# Design review: a nanobody against a Flavobacteriaceae DUF306 domain-containing protein

Target, a DUF306 domain-containing protein: MRGLHFTTRLDSLNTMLFGAFIVIGLMGSCGGSKTLKESQIPAPSGLYHVIAIEEMSLSETQPTLNFDLEQNRLTGNAGCNQFGGRLILRQENISVDSLMATKMYCSDAVMAIEYKFLRHIGRPMQWTQNGDTLSLSADESPYIMIAVKTKDQ

Starting nanobody, numbered sequentially along the chain: DVQLVESGGGLVQPGGSLRLSCAASGRTLSSYAMGWFRQAPGKEREFVVAILNEKEIIDAVSLEGRFTISRDNAKNTVYLQINSLRPEDTAVYYCASTNDGSFFNYDFTEAFKYWGQGTLVTVSS

Predicted starting complex, target first:
């Protein structure tokens, strides 16, 4: 990233919030009896890689989604650019308010992926999750994006 | 202390263009992140675009590039070029600056510490 020092600081803050949020989100409500209902359909949390968009499999360029449930933020890389916004997560719906992104240019192929990704993230979506696989859909489209939770450290 | 003064607002027709200026005094802008926000009547203030240092730009994705920020360090001034104006762009436009790099923090508006008084842009339909 040419000439940007703030990105490094923002990445550090996201990482710290991400780690704390995962732990707090799962254990924060200390109320054991109600946790069983919440854990049956856990909200997406942490870092995901998008492996398909509009039925196109992605390999070299995979946008990322970092769900910070403690701070109600969604951040990540859209292909070329960093993005972020306020996460609004409901039982069946997800949307991002005040979506913003950096304005770099990469190859046409990368920018095409990024454009589709940001268009979808910028609209309300429905979500389902099966194991580590997060499926996002909108309107009549069965799946507009499929993402897999990152298992690294 | 930093004083920010916006100018260039006014009445424009849909499809037109307008350039807003934000002159700073009391401090050199070159080391600060500068941004434009807007507030339409009855709505919350929303982020439009920012320039973090000499070159890095962050914009609101929903505005699809119709808003361009630039900086003239010799004049200690930032600009907002608004193209393809629409009635929904009617708002008071604010210039703002931030003294720190807490930019993607969880309340982006709170990262900006210094604000101008705003300039009104009215787009008649």
């Amino acid at each position: 990233m040419r000439g940007l020092h703030f990105t490094t600081r923002l990445d550090s803050l996201n990482t710290m919030l991400f780690g704390a949020f995962i732990v707090i989100g799962l254990m924060g409500s200390c109320g054991g009896s109600k946790t069983l209902k919440e854990s049956q359909i856990p909200a997406p949390s942490g870092l995901y890689h998008v492996i398909a968009i509009e039925e196109m499999s992605l390999s070299e360029t995979q946008p990322t989604l970092n769900f910070d449930l403690e701070q109600n933020r969604l951040t990540g890389n859209a292909g070329c650019n960093q993005f972020g916004g306020r996460l609004i997560l409901r039982q069946e719906n997800i949307s991002v308010d005040s979506l913003m992104a950096t304005k770099m240019y990469c190859s046409d192929a990368v920018m095409a992926i990024e454009y589709k990704f940001l268009r979808h993230i910028g609209r309300p979506m429905q979500w389902t999750q099966n194991g580590d696989t997060l499926s996002l859909s909108a309107d009549e489209s069965p799946y507009i994006m499929i993402a897999v939770k990152t298992k690294d450290q | 202390d930093v004083q920010l003064v916006e100018s260039g607002g006014g009445l424009v027709q849909p499809g037109g263009s307008l350039r807003l200026s934000c002159a700073a005094s009391g401090r050199t802008l070159s080391s600060y992140a500068m941004g434009w926000f807007r507030q339409a009547p009855g709505k919350e203030r929303e982020f439009v675009v920012a320039i973090l240092n000499e070159k890095e730009i962050i914009d609101a994705v929903s505005l699809e590039g119709r808003f361009t920020i630039s900086r003239d360090n010799a004049k200690n001034t930032v600009y907002l070029q608004i193209n393809s104006l629409r009635p929904e762009d009617t708002a008071v436009y604010y210039c703002a600056s931030t003294n720190d790099g807490s930019f993607f923090n969880y309340d982006f508006t709170e990262a900006f510490k210094y604000w101008g008084q705003g300039t009104l842009v009215t787009v008649s339909s």

All structures and binding outcomes here were computed, not measured.

## CDR3 and CDR2 around target M100

The first candidate was F104->L + D107->W + F108->P in CDR3. Both phenylalanines had rested on target M100, while D107 had no stable partner. The model suggested that the swaps left affinity higher than before, and this became the current lead. In a different pose, L104 met target Q82 and M100, W107 lay against target R86, and P108 kept the M100 contact. The wider footprint probably helped, though no single swap could be credited.

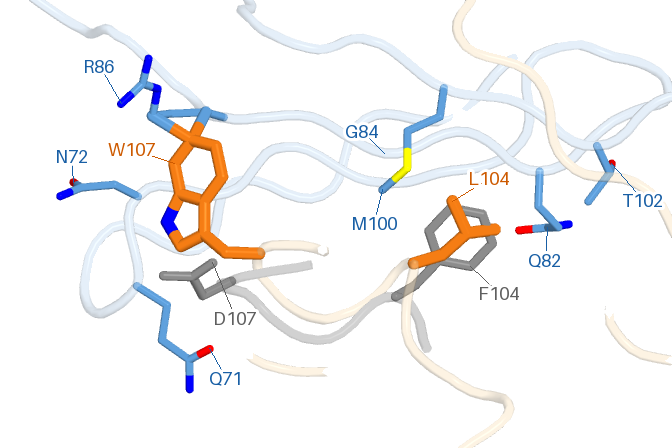
F104->L and D107->W near target Q82, R86 and M100, with the old binder laid onto the new pose, old side chains gray, new ones orange and target residues blue. Here and below, any dashes link polar atoms that lie close in one sampled model; a bond that most other predictions lack is treated as absent in the text.

F103->L + N105->Q replaced a ring lying on target M100 and a residue with a backbone hydrogen bond to target R73. Predicted affinity afterwards was about unchanged, and the lead stayed. The pose shifted, L103 had no consistent contact, and Q105 only grazed R73 and M100, so neither original interaction seemed essential.

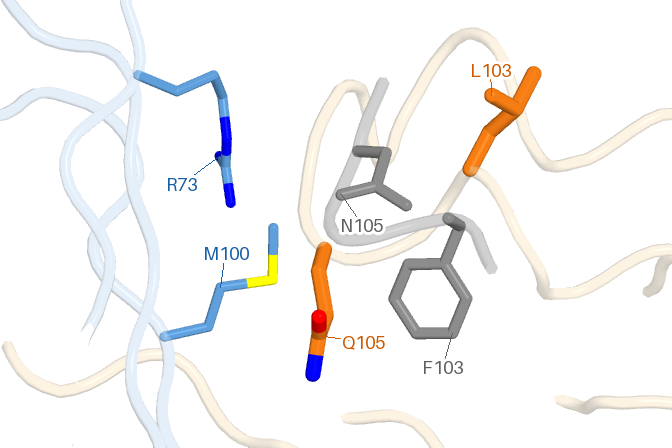
F103->L and N105->Q with target R73 and M100, the old binder overlaid on the new pose.

I58->R + D59->Y altered CDR2. Binder I58 had touched target M100 and T102, while D59 paired backbones with target A101 and formed a salt bridge with target K103. For this pair, computed binding was far lower. No reliable pose emerged, so the loss of an acid and gain of a positive charge near K103 was only a possible cause.

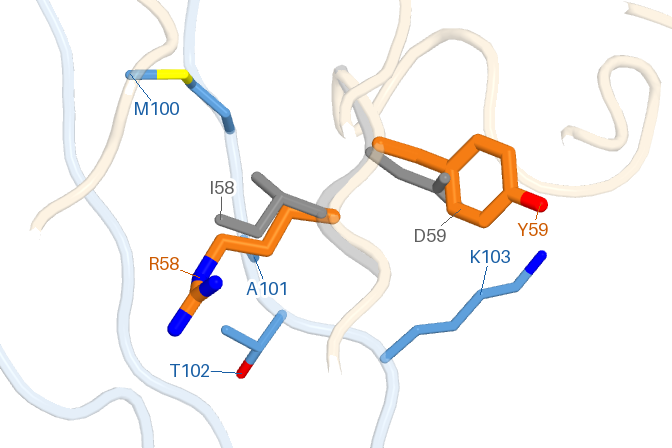
I58->R and D59->Y laid onto the earlier pose, beside target M100, A101, T102 and K103.

In L104->A + Y106->S + P108->K, the leucine had contacted target Q82 and M100, the tyrosine had brushed R73 and M100, and the proline had sat on M100. The variant was predicted to bind less strongly than the current lead. In a shifted pose, A104 made a backbone hydrogen bond to target R73 without leucine's packing, S106 had no lasting contact, and K108 approached R73. Lost packing and charge repulsion plausibly outweighed a new contact between binder F103 and target T102.

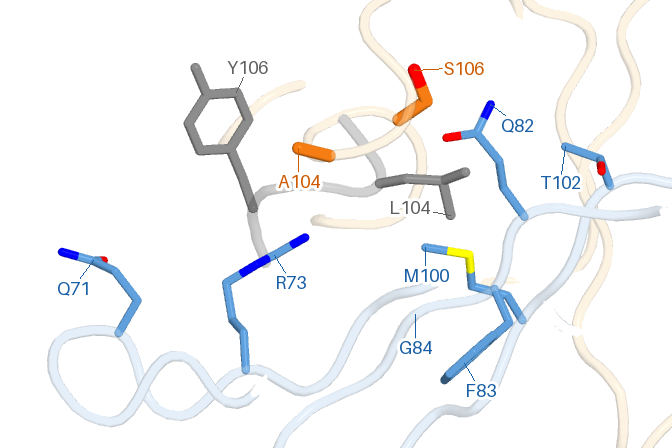
L104->A and Y106->S with target R73, Q82, F83 and M100.

## Target R73, R86 and the neighboring strand surface

W107->E exchanged the ring resting on target R86 for an acid. As a result, modelled affinity increased, and the candidate became the current lead. E107 still lay against R86 and formed salt bridges with both target R73 and R86. As the pose adjusted, binder Y106 gained a backbone hydrogen bond to R73, and binder I58 left target M100. Charge pairing with the arginines was the likeliest source of the gain.

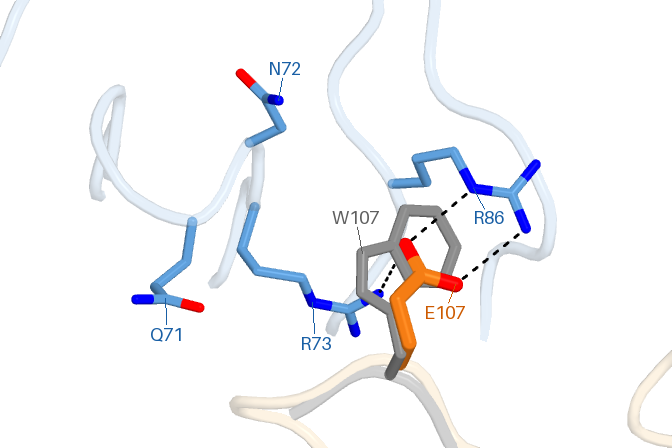
W107->E with target Q71, N72, R73 and R86.

Next came I58->L + L104->V. Binder I58 had leaned on target A101 and T102, while L104 covered target Q82, F83 and M100 and made a backbone hydrogen bond to R73. The model put affinity far lower than before. The pose moved: L58 touched M100 and A101, V104 disengaged, binder F103 left M100, and binder E107 lost target R86. The losses clustered in CDR3, implicating the valine without isolating it.

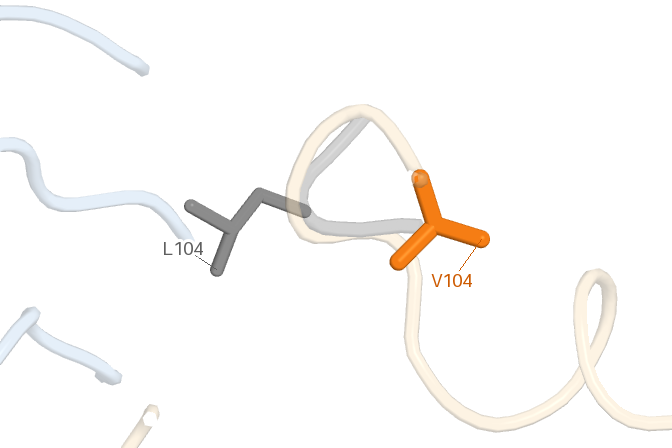
L104->V, the old binder overlaid on the new pose, with no target residue near enough to draw.

N105->A + P108->D replaced an asparagine that skimmed target R73 and T75 and the proline on target M100. Expected affinity after these swaps was greatly reduced. Neither new residue held a contact in the shifted pose, binder L104 lost target R73 and Q82, and binder E107 stopped packing against target R86. A carboxylate was probably a poor partner for the nonpolar methionine, although the alanine may have contributed.

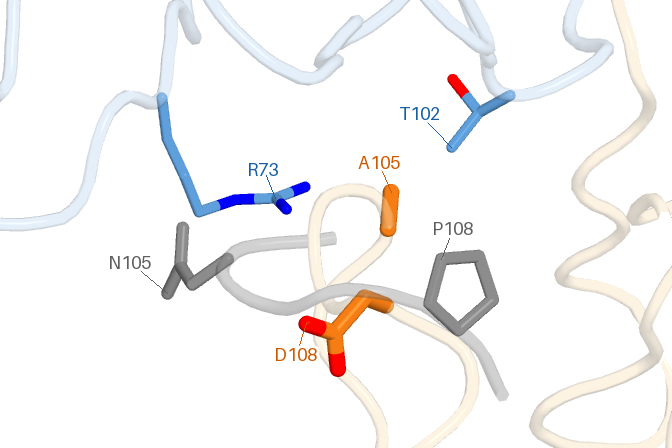
N105->A and P108->D with target R73 and T102, the old binder overlaid on the new pose.

L52->I + S102->N + N105->P changed two binder residues with no regular contact, plus the asparagine skimming target R73 and T75. For this combination, predicted binding was lower. I52 and N102 remained unengaged, and P105 lightly touched target F83, G84 and M100. Binder I58 and Y106 gained packing, but binder F103 lost M100, and L104 lost target R73 and Q82. Proline may have constrained the backbone beside the leucine unfavorably.

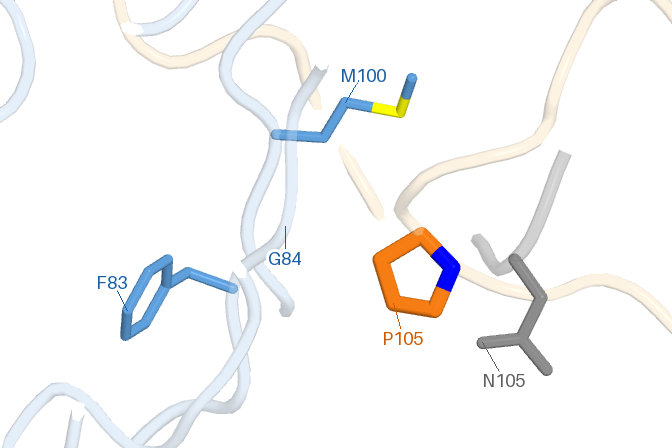
N105->P with target F83, G84 and M100, the old binder overlaid on the new pose.

L104->N put a polar group of similar size in place of the leucine on target Q82, F83 and M100. This variant was modelled as binding less strongly than the current lead. N104 found no stable partner, binder Y106 and E107 lost their bonds to target R73, and E107 no longer packed against target R86. Leucine's nonpolar packing apparently helped position its neighbors.

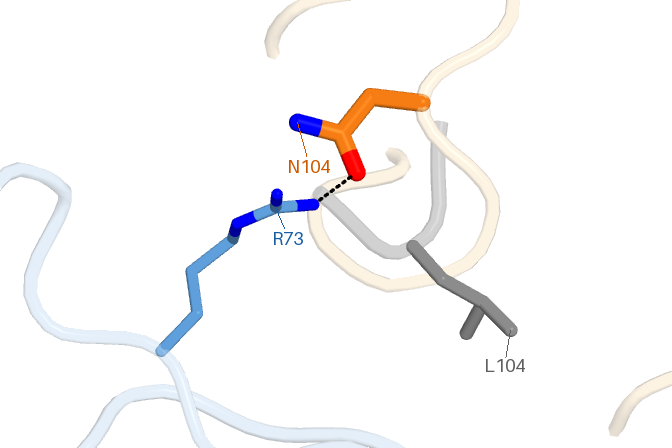
L104->N with target R73, the old binder overlaid on the new pose.

## CDR2 along target A101 to K103

I58->M + Y106->N replaced the isoleucine on target A101 and T102 and the tyrosine with a backbone hydrogen bond to target R73. Computed affinity roughly held, and the lead was kept. M58 retained both contacts and added target M100, while N106 preserved the hydrogen bond. Because that bond used backbone, the ring was probably dispensable.

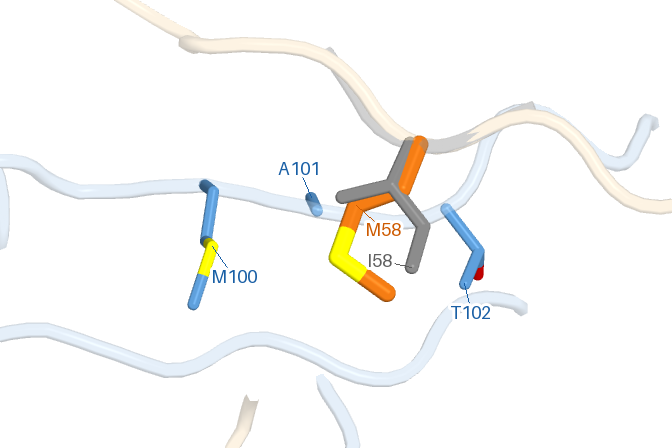
I58->M with target M100, A101 and T102.

I57->Y + I58->F introduced adjacent aromatics. Binder I57 had packed against target K103 and paired backbones with it, while I58 touched target A101 and T102. The model suggested that affinity ended up far lower. Y57 kept the backbone bond but lost the packing, and F58 touched the same residues as before. These modest changes did not explain so large a drop.

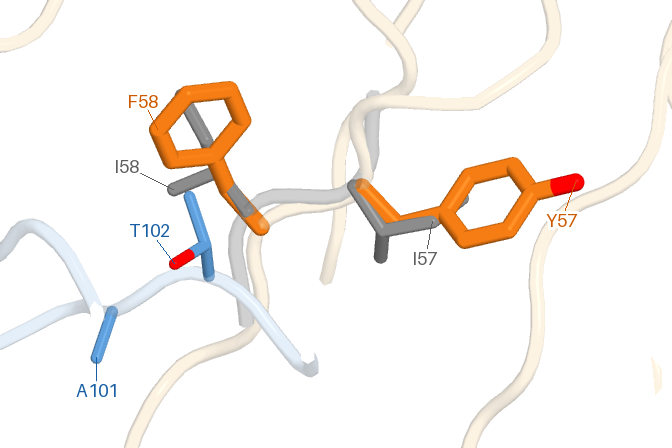
I57->Y and I58->F with target A101 and T102, the old binder overlaid on the new pose.

In E56->Q + D59->E, the glutamate had lacked a steady partner, while the aspartate held target A101 by its backbone and target K103 by packing and a salt bridge. Predicted affinity improved, making this the current lead. Q56 stayed free and E59 reproduced the aspartate's interactions, so the contacts left the gain unexplained. A longer acid might have met the lysine more comfortably, or removing the charge at 56 might have helped.

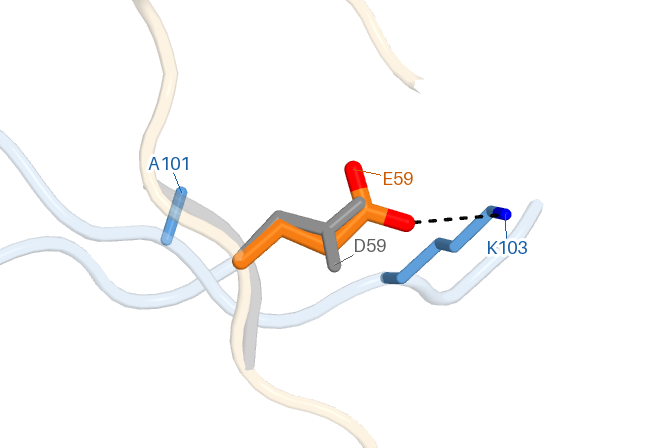
D59->E with target A101 and K103.

## CDR3 over target Q82, F83 and M100

N105->H + E107->M + P108->I replaced the asparagine near target R73 and T75, the acid bridging R73 and R86, and the proline on M100. For these swaps, modelled binding was lower. The pose shifted: M107 took over binder L104's contacts with target R73, Q82 and F83, I108 moved against R73, and H105 had no firm contact. Binder M107 and T109 also met target M100, but this packing apparently could not replace the salt bridges.

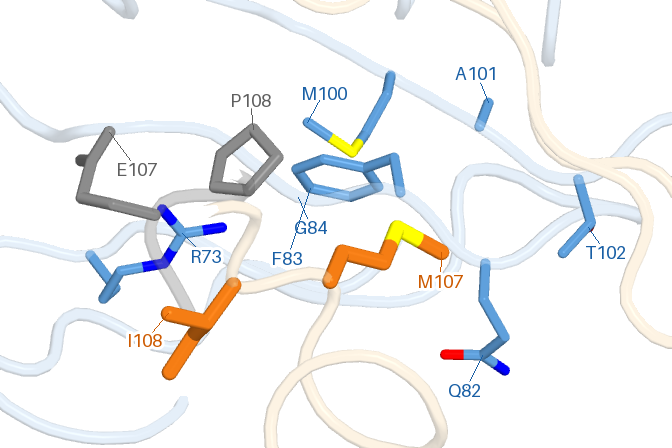
E107->M and P108->I with target R73, Q82, F83 and M100, the old binder overlaid on the new pose.

L104->V, on its own, shortened the side chain covering target Q82, F83 and M100. The variant was predicted to bind far less strongly than the current lead. The pose shifted, V104 held no contact, and binder E107 lost its packing on target R86. Valine, shorter and branched near the backbone, probably could not sit as leucine did, which could also account for the earlier I58->L + L104->V result.

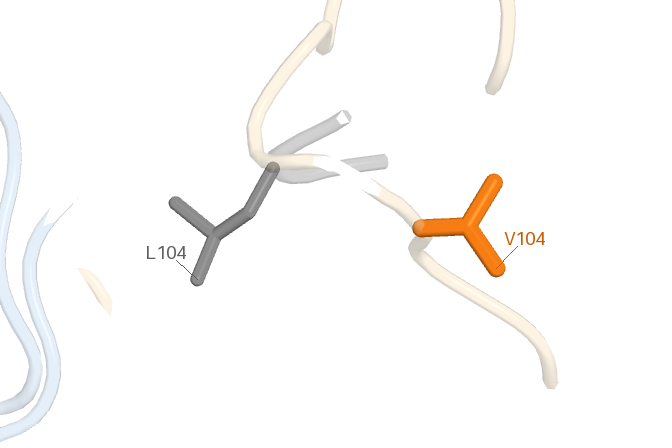
L104->V, the old binder overlaid on the new pose, with no target residue within drawing range.

P108->L put a larger, more flexible nonpolar residue in place of the proline on target M100. As a result, expected affinity decreased sharply. L108 still touched M100, and binder I58 now did too, so the contacts offered no explanation. Proline may have mattered by holding the loop's shape.

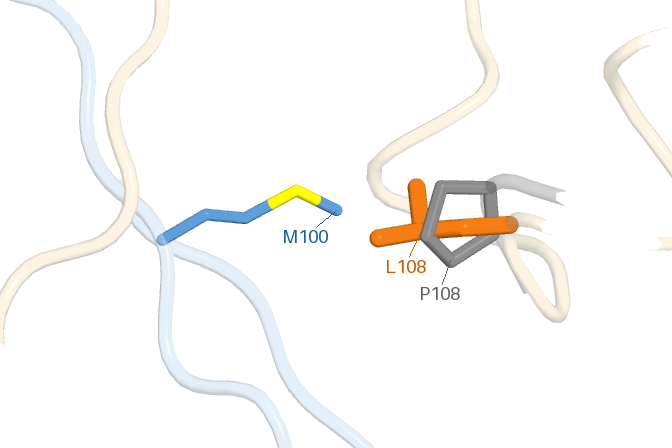
P108->L with target M100.

## The interface as a whole

The best design was the lead produced by E56->Q + D59->E, which also carried F104->L + D107->E + F108->P relative to the start. It was predicted to bind far better than the starting nanobody, with a confidently modelled interface.

Final sequence: DVQLVESGGGLVQPGGSLRLSCAASGRTLSSYAMGWFRQAPGKEREFVVAILNEKQIIEAVSLEGRFTISRDNAKNTVYLQINSLRPEDTAVYYCASTNDGSFLNYEPTEAFKYWGQGTLVTVSS

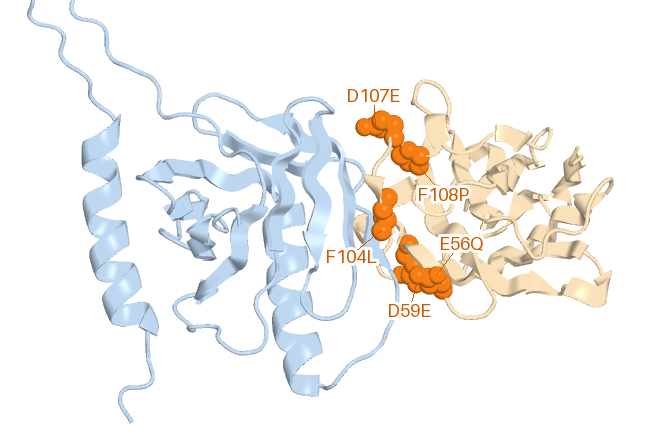
The final complex, with the target pale blue, the binder pale orange and side chains that differ from the start as orange spheres.

The predictions favored backbone pairing of binder I57, E59 and V61 with target K103, A101 and L99, respectively, and an acid at 59 facing the lysine. They also favored nonpolar cover for target M100, supplied by binder F47, V61, F103, L104 and P108. Single swaps gave the clearest preferences: leucine at binder 104 over target Q82, F83 and M100, glutamate at 107 for target R73 and R86, and proline at 108. Methionine at binder 58 and asparagine at 106 were tolerated together.

The predictions argued against valine or asparagine at binder 104 and leucine at 108. Charged residues at 108, proline at 105, paired aromatics at 57 and 58, and arginine at 58 with tyrosine at 59 also looked worth avoiding, though that evidence came only from combined swaps.